Engineer: The target is a lipocalin-like domain-containing protein from Cyclobacteriaceae: MRLKLKIYVIAALLLGTAACKADKSDNKLLGNWYGFDADSAYYELYIKDTLIILNHEKLGIAEYVYEKDGDKLITTTPLFFERVWSLDTLTDSIVVISDSLGVRKFQRMDIEVDFFKSLNDSTEYYRFRENFVLRNPKFKTD

The starting minibinder is: QGFSSLRVTDMDFEQFQRLMRLYARRRDLRLEAKRKGSEEAREENAERARNDPDPKEVLRRNGEEELKLTAML

Co-folded model of the target and the binder:
């Protein structure tokens, strides 16, 4: 299942990387995702061609370089450690990755404020920051 | 110029930009190492990374928390 807004967000992100030879139809990782860690802490992932940005409510922001190689996701941490994940599920709405130690599951989301535009615009940054807090399920009411 | 927190809710815009610039410089080294694919390129980039502001300064408040952050992906 595919969301037109997700494709729009991915296309907008890739316009800033004009030299990118992105095969957007083949890289379903592009876009924005959310998940919960083992302690139920909320996090979001913002993925573009070579980067994954983790925004974790407790641990903070990290940046990974990644490569998708067939059914493998290869990440390089800020400390230069390389990890190889198996891409167990990759659809328009769900990613499941695993290695020998664990499993990560993310669900796609659409967000109003683009993280990457926040890098250069203080108004966008503070809107992004406020909206990140409000997206956390612990602040939602039924 | 240290960071007391890496959480977006704890950083103003200037602190956020400084963190992302630090990550961007180390990202360039990581991308170069991947393109070259050689052990020599990885060792050279690790050496250059040791000479830059160390991301460990932003992650060093608790060894367990630093490991948790890097182990997410």
């Amino acid at each position: 299942m595919r969301l037109k807004l997700k494709i729009y967000v991915i296309a907008a992100l890739l316009l800033g990387t004009a030299a990118c030879k992105a095969d957007k139809s083949d890289n379903k990782l592009l876009g924005n995702w959310y998940g919960f860690d083992a302690d139920s802490a909320y996090y979001e992932l913002y993925i573009k061609d070579t980067l994954i940005i983790l925004n974790h409510e407790k641990l903070g922001i990290a940046e990974y370089v990644y490569e998708k190689d067939g059914d493998k996701l290869i990440t390089t941490t800020p400390l230069f450690f390389e990890r190889v994940w198996s891409l167990d599920t990759l659809t328009d709405s769900i990613v499941v990755i695993s290695d020998s130690l664990g499993v990560r599951k993310f669900q796609r989301m659409d967000i109003e404020v683009d993280f990457f535009k926040s890098l250069n615009d203080s108004t966008e940054y503070y809107r992004f920051r406020e909206n990140f807090v409000l997206r956390n399920p612990k602040f939602k009411t039924d | 110029q240290g960071f007391s927190s890496l959480r977006v809710t704890d950083m103003d815009f200037e602190q956020f930009q400084r963190l992302m610039r630090l990550y961007a410089r180390r990202r360039d080294l990581r991308l170069e190492a991947k393109r070259k694919g050689s052990e020599e390129a990885r060792e050279e980039n690790a050496e250059r990374a040791r000479n830059d502001p160390d991301p460990k300064e932003v992650l060093r408040r608790n060894g367990e928390e630093e490991l948790k952050l890097t182990a997410m992906l």

How does it sit?

Analyst: All structures here are computer models, and the binding outcomes are predicted from them, not measured. The binder's opening loop lies along target Ile61 and Tyr125. Its first helix sets Phe13, Phe16 and Met20 around target Leu119, then runs past target Glu63 to Phe80. Its far end, Leu69 through Leu73, rests against the target's strands.

Engineer: What does glycine in place of Ala71 do?

Analyst: Predicted binding is about the same, so the start remains the current lead. This third-helix position hydrogen-bonds to target Arg83 and Arg104 through its backbone, which glycine also does.

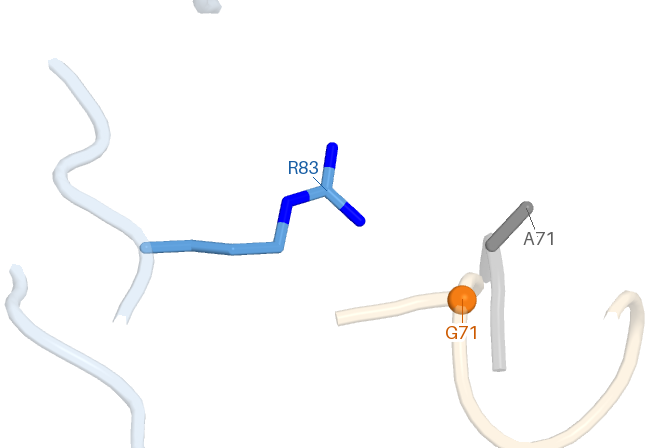
Glycine (orange) in place of Ala71 (gray), with target Arg83 (blue). Here and below, any dashes link polar atoms that lie close in one sampled model; a bond that most other predictions lack is treated as absent in the text.

Engineer: And tryptophan in place of Arg42?

Analyst: That design is a better predicted binder and becomes the current lead. Arginine, on the second helix, has no steady partner. Tryptophan lies against target Thr76 and Phe80 and hydrogen-bonds to the latter's backbone, while binder Asn45 and Ala46 also close in. Enclosing that hydrophobic ring probably explains the gain.

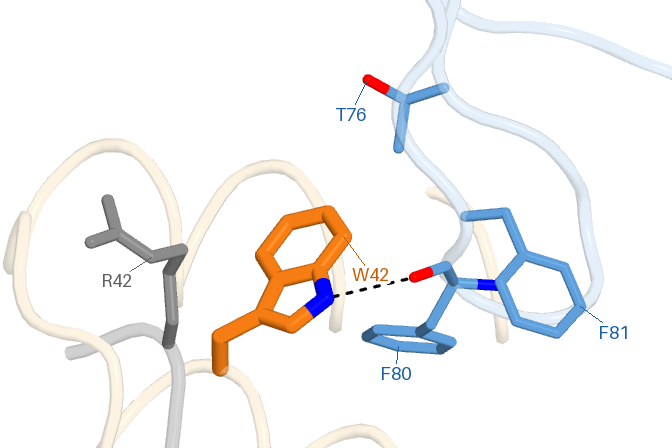
Tryptophan in place of Arg42, with target Thr76, Phe80 and Phe81.

Engineer: Asparagine in place of Arg7, with tryptophan in place of Met11?

Analyst: Expected binding hardly changes, and neither loop mutation is kept. Asparagine only grazes target Lys58, which arginine rests against, while position 11 retains its backbone bonds to target Tyr125 and Arg129.

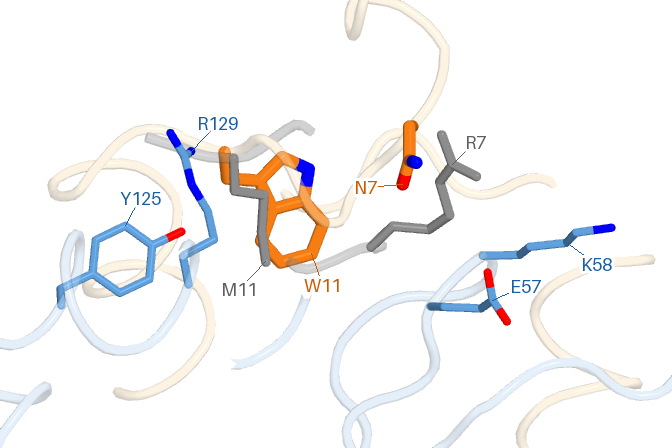
Asparagine and tryptophan in place of Arg7 and Met11, old binder overlaid on the new pose, with target Glu57, Lys58, Tyr125 and Arg129.

Engineer: Isoleucine in place of Leu6?

Analyst: It is an equivalent predicted binder, so leucine stays. Either loop residue bonds backbone to backbone with target Ile61, so side-chain branching seems unimportant.

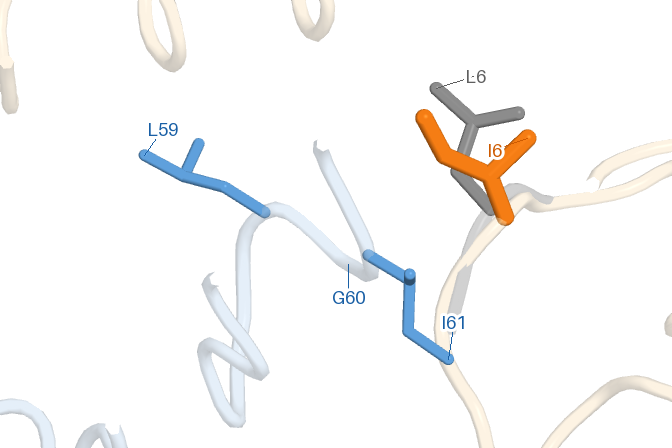
Isoleucine in place of Leu6, with target Leu59, Gly60 and Ile61.

Engineer: Tyrosine in place of Ala24, plus phenylalanine in place of Arg30?

Analyst: This design is predicted to bind more weakly and is dropped. On the first helix, tyrosine gains target Leu51 and Leu119. Phenylalanine gains target Val65 but gives up arginine's bond to the Thr77 backbone. The rings may displace the helix, since binder Tyr23 and Arg26 lose target Pro78.

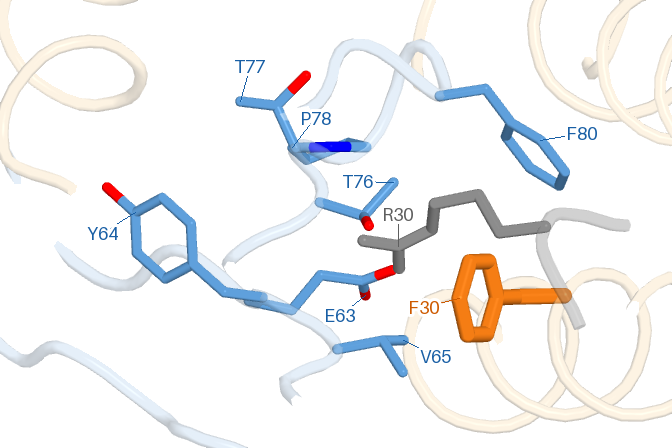
Phenylalanine in place of Arg30, with target Val65, Thr76, Thr77 and Phe80.

Engineer: What about aspartate in place of Phe13 and tyrosine in place of Phe16?

Analyst: It is a far poorer predicted binder, so the current lead stands. Both positions lose the target's helical patch around Leu119 and Tyr125, and the pose shifts. Burying a charge there is probably costly, though the mutations aren't separated.

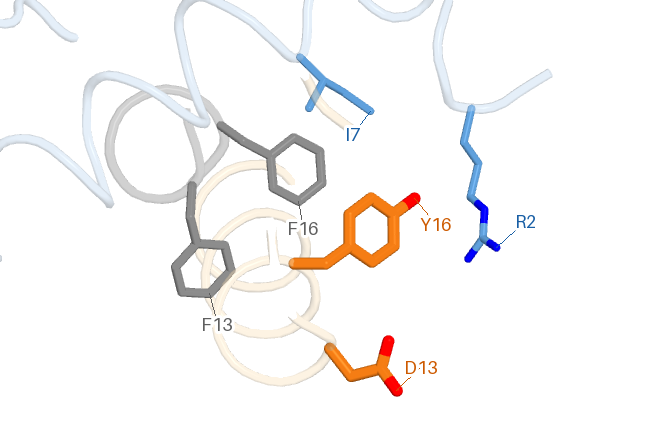
Aspartate and tyrosine in place of Phe13 and Phe16, old binder overlaid on the new pose, with target Arg2 and Ile7.

Engineer: Asparagine in place of Arg27, and isoleucine in place of Ala49?

Analyst: The design is expected to be a weaker binder and is set aside. Short, neutral asparagine loses arginine's salt bridge to target Glu63 and only brushes Leu51 and Val65. That is the likelier cause, as either second-helix residue at 49 touches target Phe80.

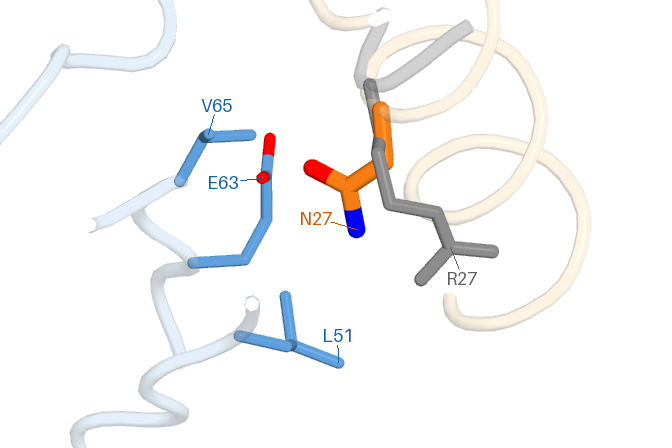
Asparagine in place of Arg27, with target Leu51, Glu63 and Val65.

Engineer: Serine in place of Thr9, with leucine in place of Arg30?

Analyst: Predicted binding stays level, and neither is kept. Loop position 9 hardly reaches the target either way. Leucine trades the bond to target Thr77 for nonpolar contact with Val65, perhaps an even exchange.

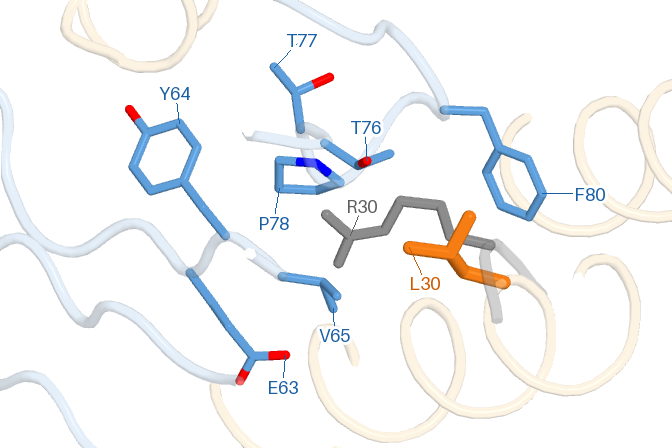
Leucine in place of Arg30, with target Val65, Thr76, Thr77 and Phe80.

Engineer: Isoleucine in place of Val8, and valine in place of Leu19?

Analyst: It is predicted to bind about as tightly, leaving the current lead unchanged. Isoleucine occupies much the same hydrophobic site by target Ile61 and Phe132. First-helix position 19 loses only a glancing contact with target Ile61.

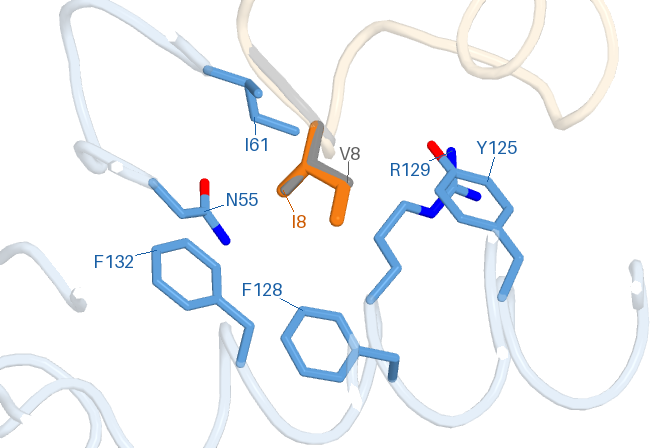
Isoleucine in place of Val8, with target Ile61, Tyr125, Phe128 and Phe132.

Engineer: Histidine in place of Phe16, plus isoleucine in place of Arg30?

Analyst: This design is predicted to bind more tightly, and both carry forward. Histidine keeps phenylalanine's neighbors and hydrogen-bonds to target Ser118. Isoleucine gives up the bond to target Thr77 and sits against Val65, Thr76 and Phe80. Leucine and phenylalanine reach those same residues, so these contacts alone don't explain the gain.

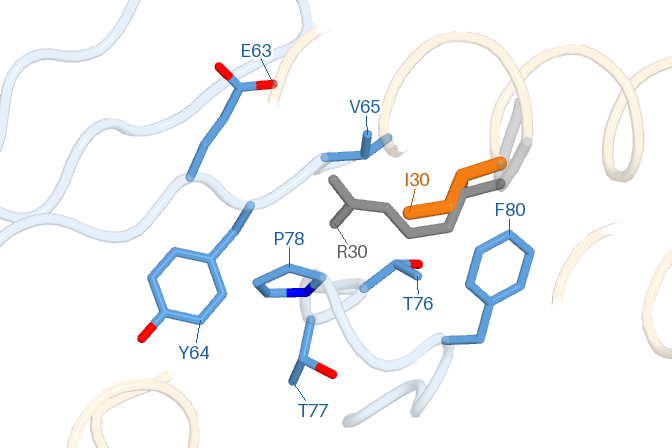
Isoleucine in place of Arg30, with target Val65, Thr76 and Phe80.

Engineer: Isoleucine in place of both Arg26 and Thr70?

Analyst: The result is expected to be a stronger binder and becomes the current lead. First-helix position 26 swaps a hydrogen bond to target Pro78's backbone for nonpolar contact with that residue. Third-helix position 70 keeps its contacts and adds target Leu79. Together they plausibly cover this hydrophobic loop better.

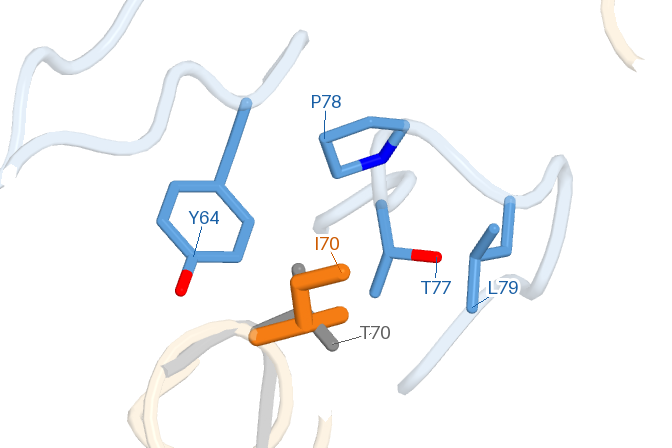
Isoleucine in place of Thr70, with target Tyr64, Thr77, Pro78 and Leu79.

Engineer: Glutamate in place of Arg7, with valine in place of Leu29?

Analyst: It is predicted to bind far more weakly, and both are dropped. Position 29 still touches target Phe80, but glutamate loses target Lys58 and Gly60, and the binder's loop loses backbone bonds to target Ile61 and Tyr125. Since neutral asparagine is tolerated, repulsion from target Glu57 may be responsible.

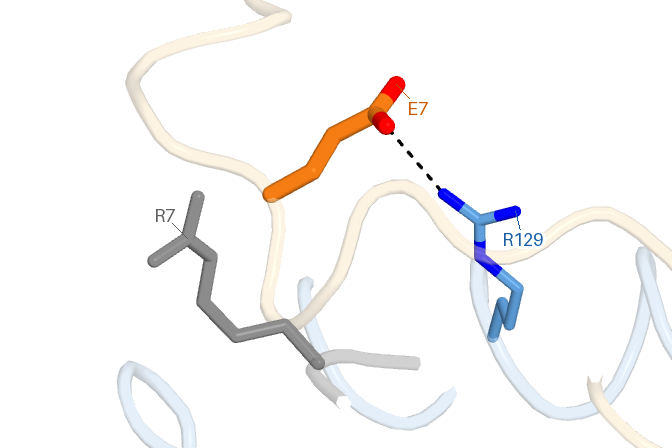
Glutamate in place of Arg7, old binder overlaid on the new pose, with target Arg129.

Engineer: Phenylalanine in place of His16, and leucine in place of Pro55?

Analyst: That gives a better predicted binder, now the current lead. The restored phenylalanine sits against target Phe115, Leu119 and Tyr125, like histidine, and also touches Ser118. On the third helix, leucine reaches target Leu79, whereas proline has no steady partner. Added hydrophobic burial at either site could account for it.

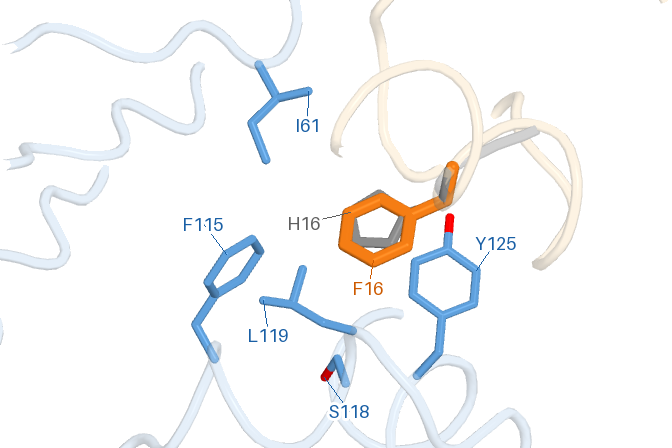
Phenylalanine in place of His16, with target Phe115, Ser118, Leu119 and Tyr125.

Engineer: Phenylalanine in place of both Leu29 and Leu73?

Analyst: This is a poorer predicted binder, so the leucines stay. Position 29 keeps target Phe80. The terminal ring reaches target Leu45, Ile97 and Phe106 but loses Ile52, Leu54 and a backbone bond to Trp85, suggesting a worse fit.

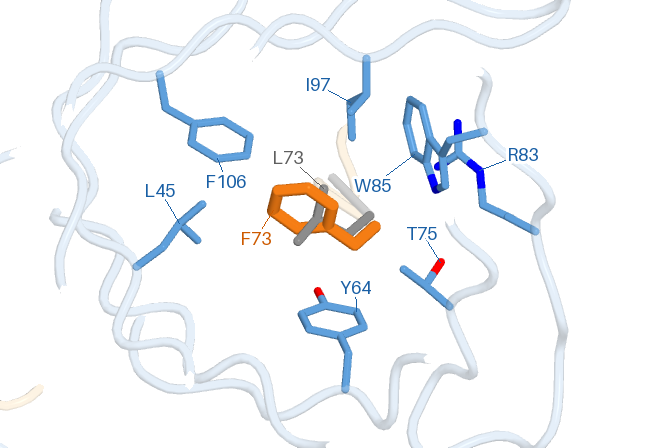
Phenylalanine in place of Leu73, with target Leu45, Trp85, Ile97 and Phe106.

Engineer: Glutamate in place of Lys68, with serine in place of Ile70?

Analyst: The design is expected to be a weaker binder and isn't kept. On the third helix, glutamate mostly loses lysine's contact with target Leu59. Small, polar serine loses target Pro78, Leu79 and the backbone bond to Tyr64.

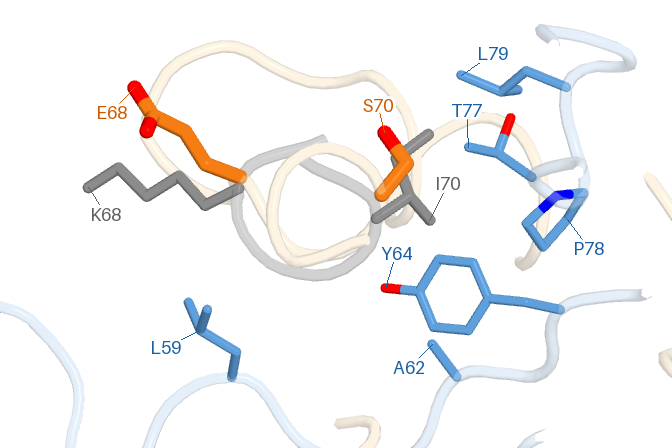
Serine and glutamate in place of Ile70 and Lys68, with target Leu59, Tyr64, Pro78 and Leu79.

Engineer: Valine in place of Asp12, and isoleucine in place of Leu69?

Analyst: Predicted binding is similar, so the current lead holds. Loop position 12 only skims the target either way. Isoleucine keeps leucine's contacts along target Leu59 to Ala62 and adds Leu54, without evident benefit.

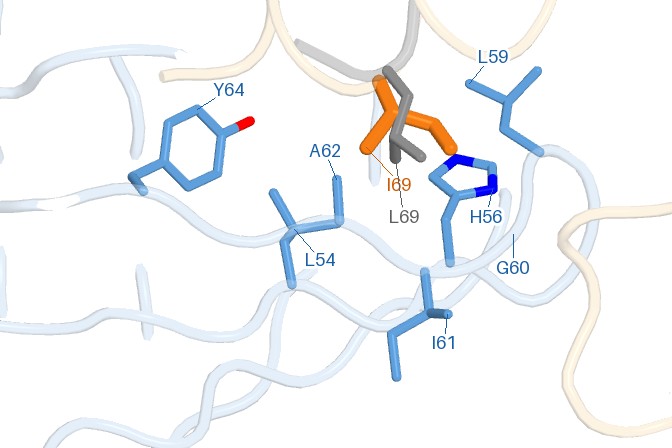
Isoleucine in place of Leu69, with target Leu54, Leu59, Ile61 and Ala62.

Engineer: Arginine in place of Glu44, with serine in place of Ile70?

Analyst: It is predicted to bind more weakly and is dropped. Second-helix position 44 has no steady partner either way, while serine again loses target Tyr64, Pro78 and Leu79. The repeated pattern points to serine as the likely cause.

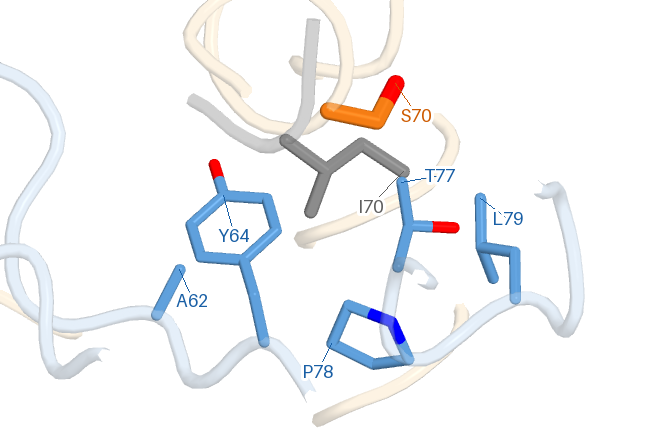
Serine in place of Ile70, with target Tyr64, Thr77, Pro78 and Leu79.

Engineer: Which design is best overall?

Analyst: The current lead, a far better predicted binder than the start, carrying Ile26, Ile30, Trp42, Leu55 and Ile70: QGFSSLRVTDMDFEQFQRLMRLYARIRDLILEAKRKGSEEAWEENAERARNDPDLKEVLRRNGEEELKLIAML

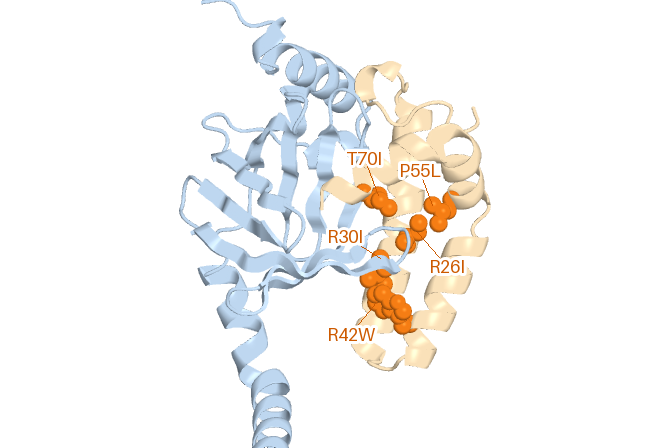
The final complex, target pale blue and binder pale orange, with side chains that differ from the start as orange spheres.

Engineer: What does this target want from a binder?

Analyst: The predictions favor hydrophobic cover around target Pro78, Leu79 and Phe80: binder tryptophan at 42, isoleucines at 26, 30 and 70, and leucine at 55. Only the tryptophan's benefit is seen in isolation. They also favor keeping binder Phe13 and Phe16 on the helical patch, Arg27 opposite target Glu63, and binder Leu73 against the strands, with backbone hydrogen bonds holding both ends. Binder positions 6, 8, 69 and 71 tolerate conservative mutations.

Judging from paired mutations, the predictions disfavor negative charge at binder positions 7 and 13, short polar residues at 27 and 70, and aromatic rings at 24 with 30, or at 29 with 73.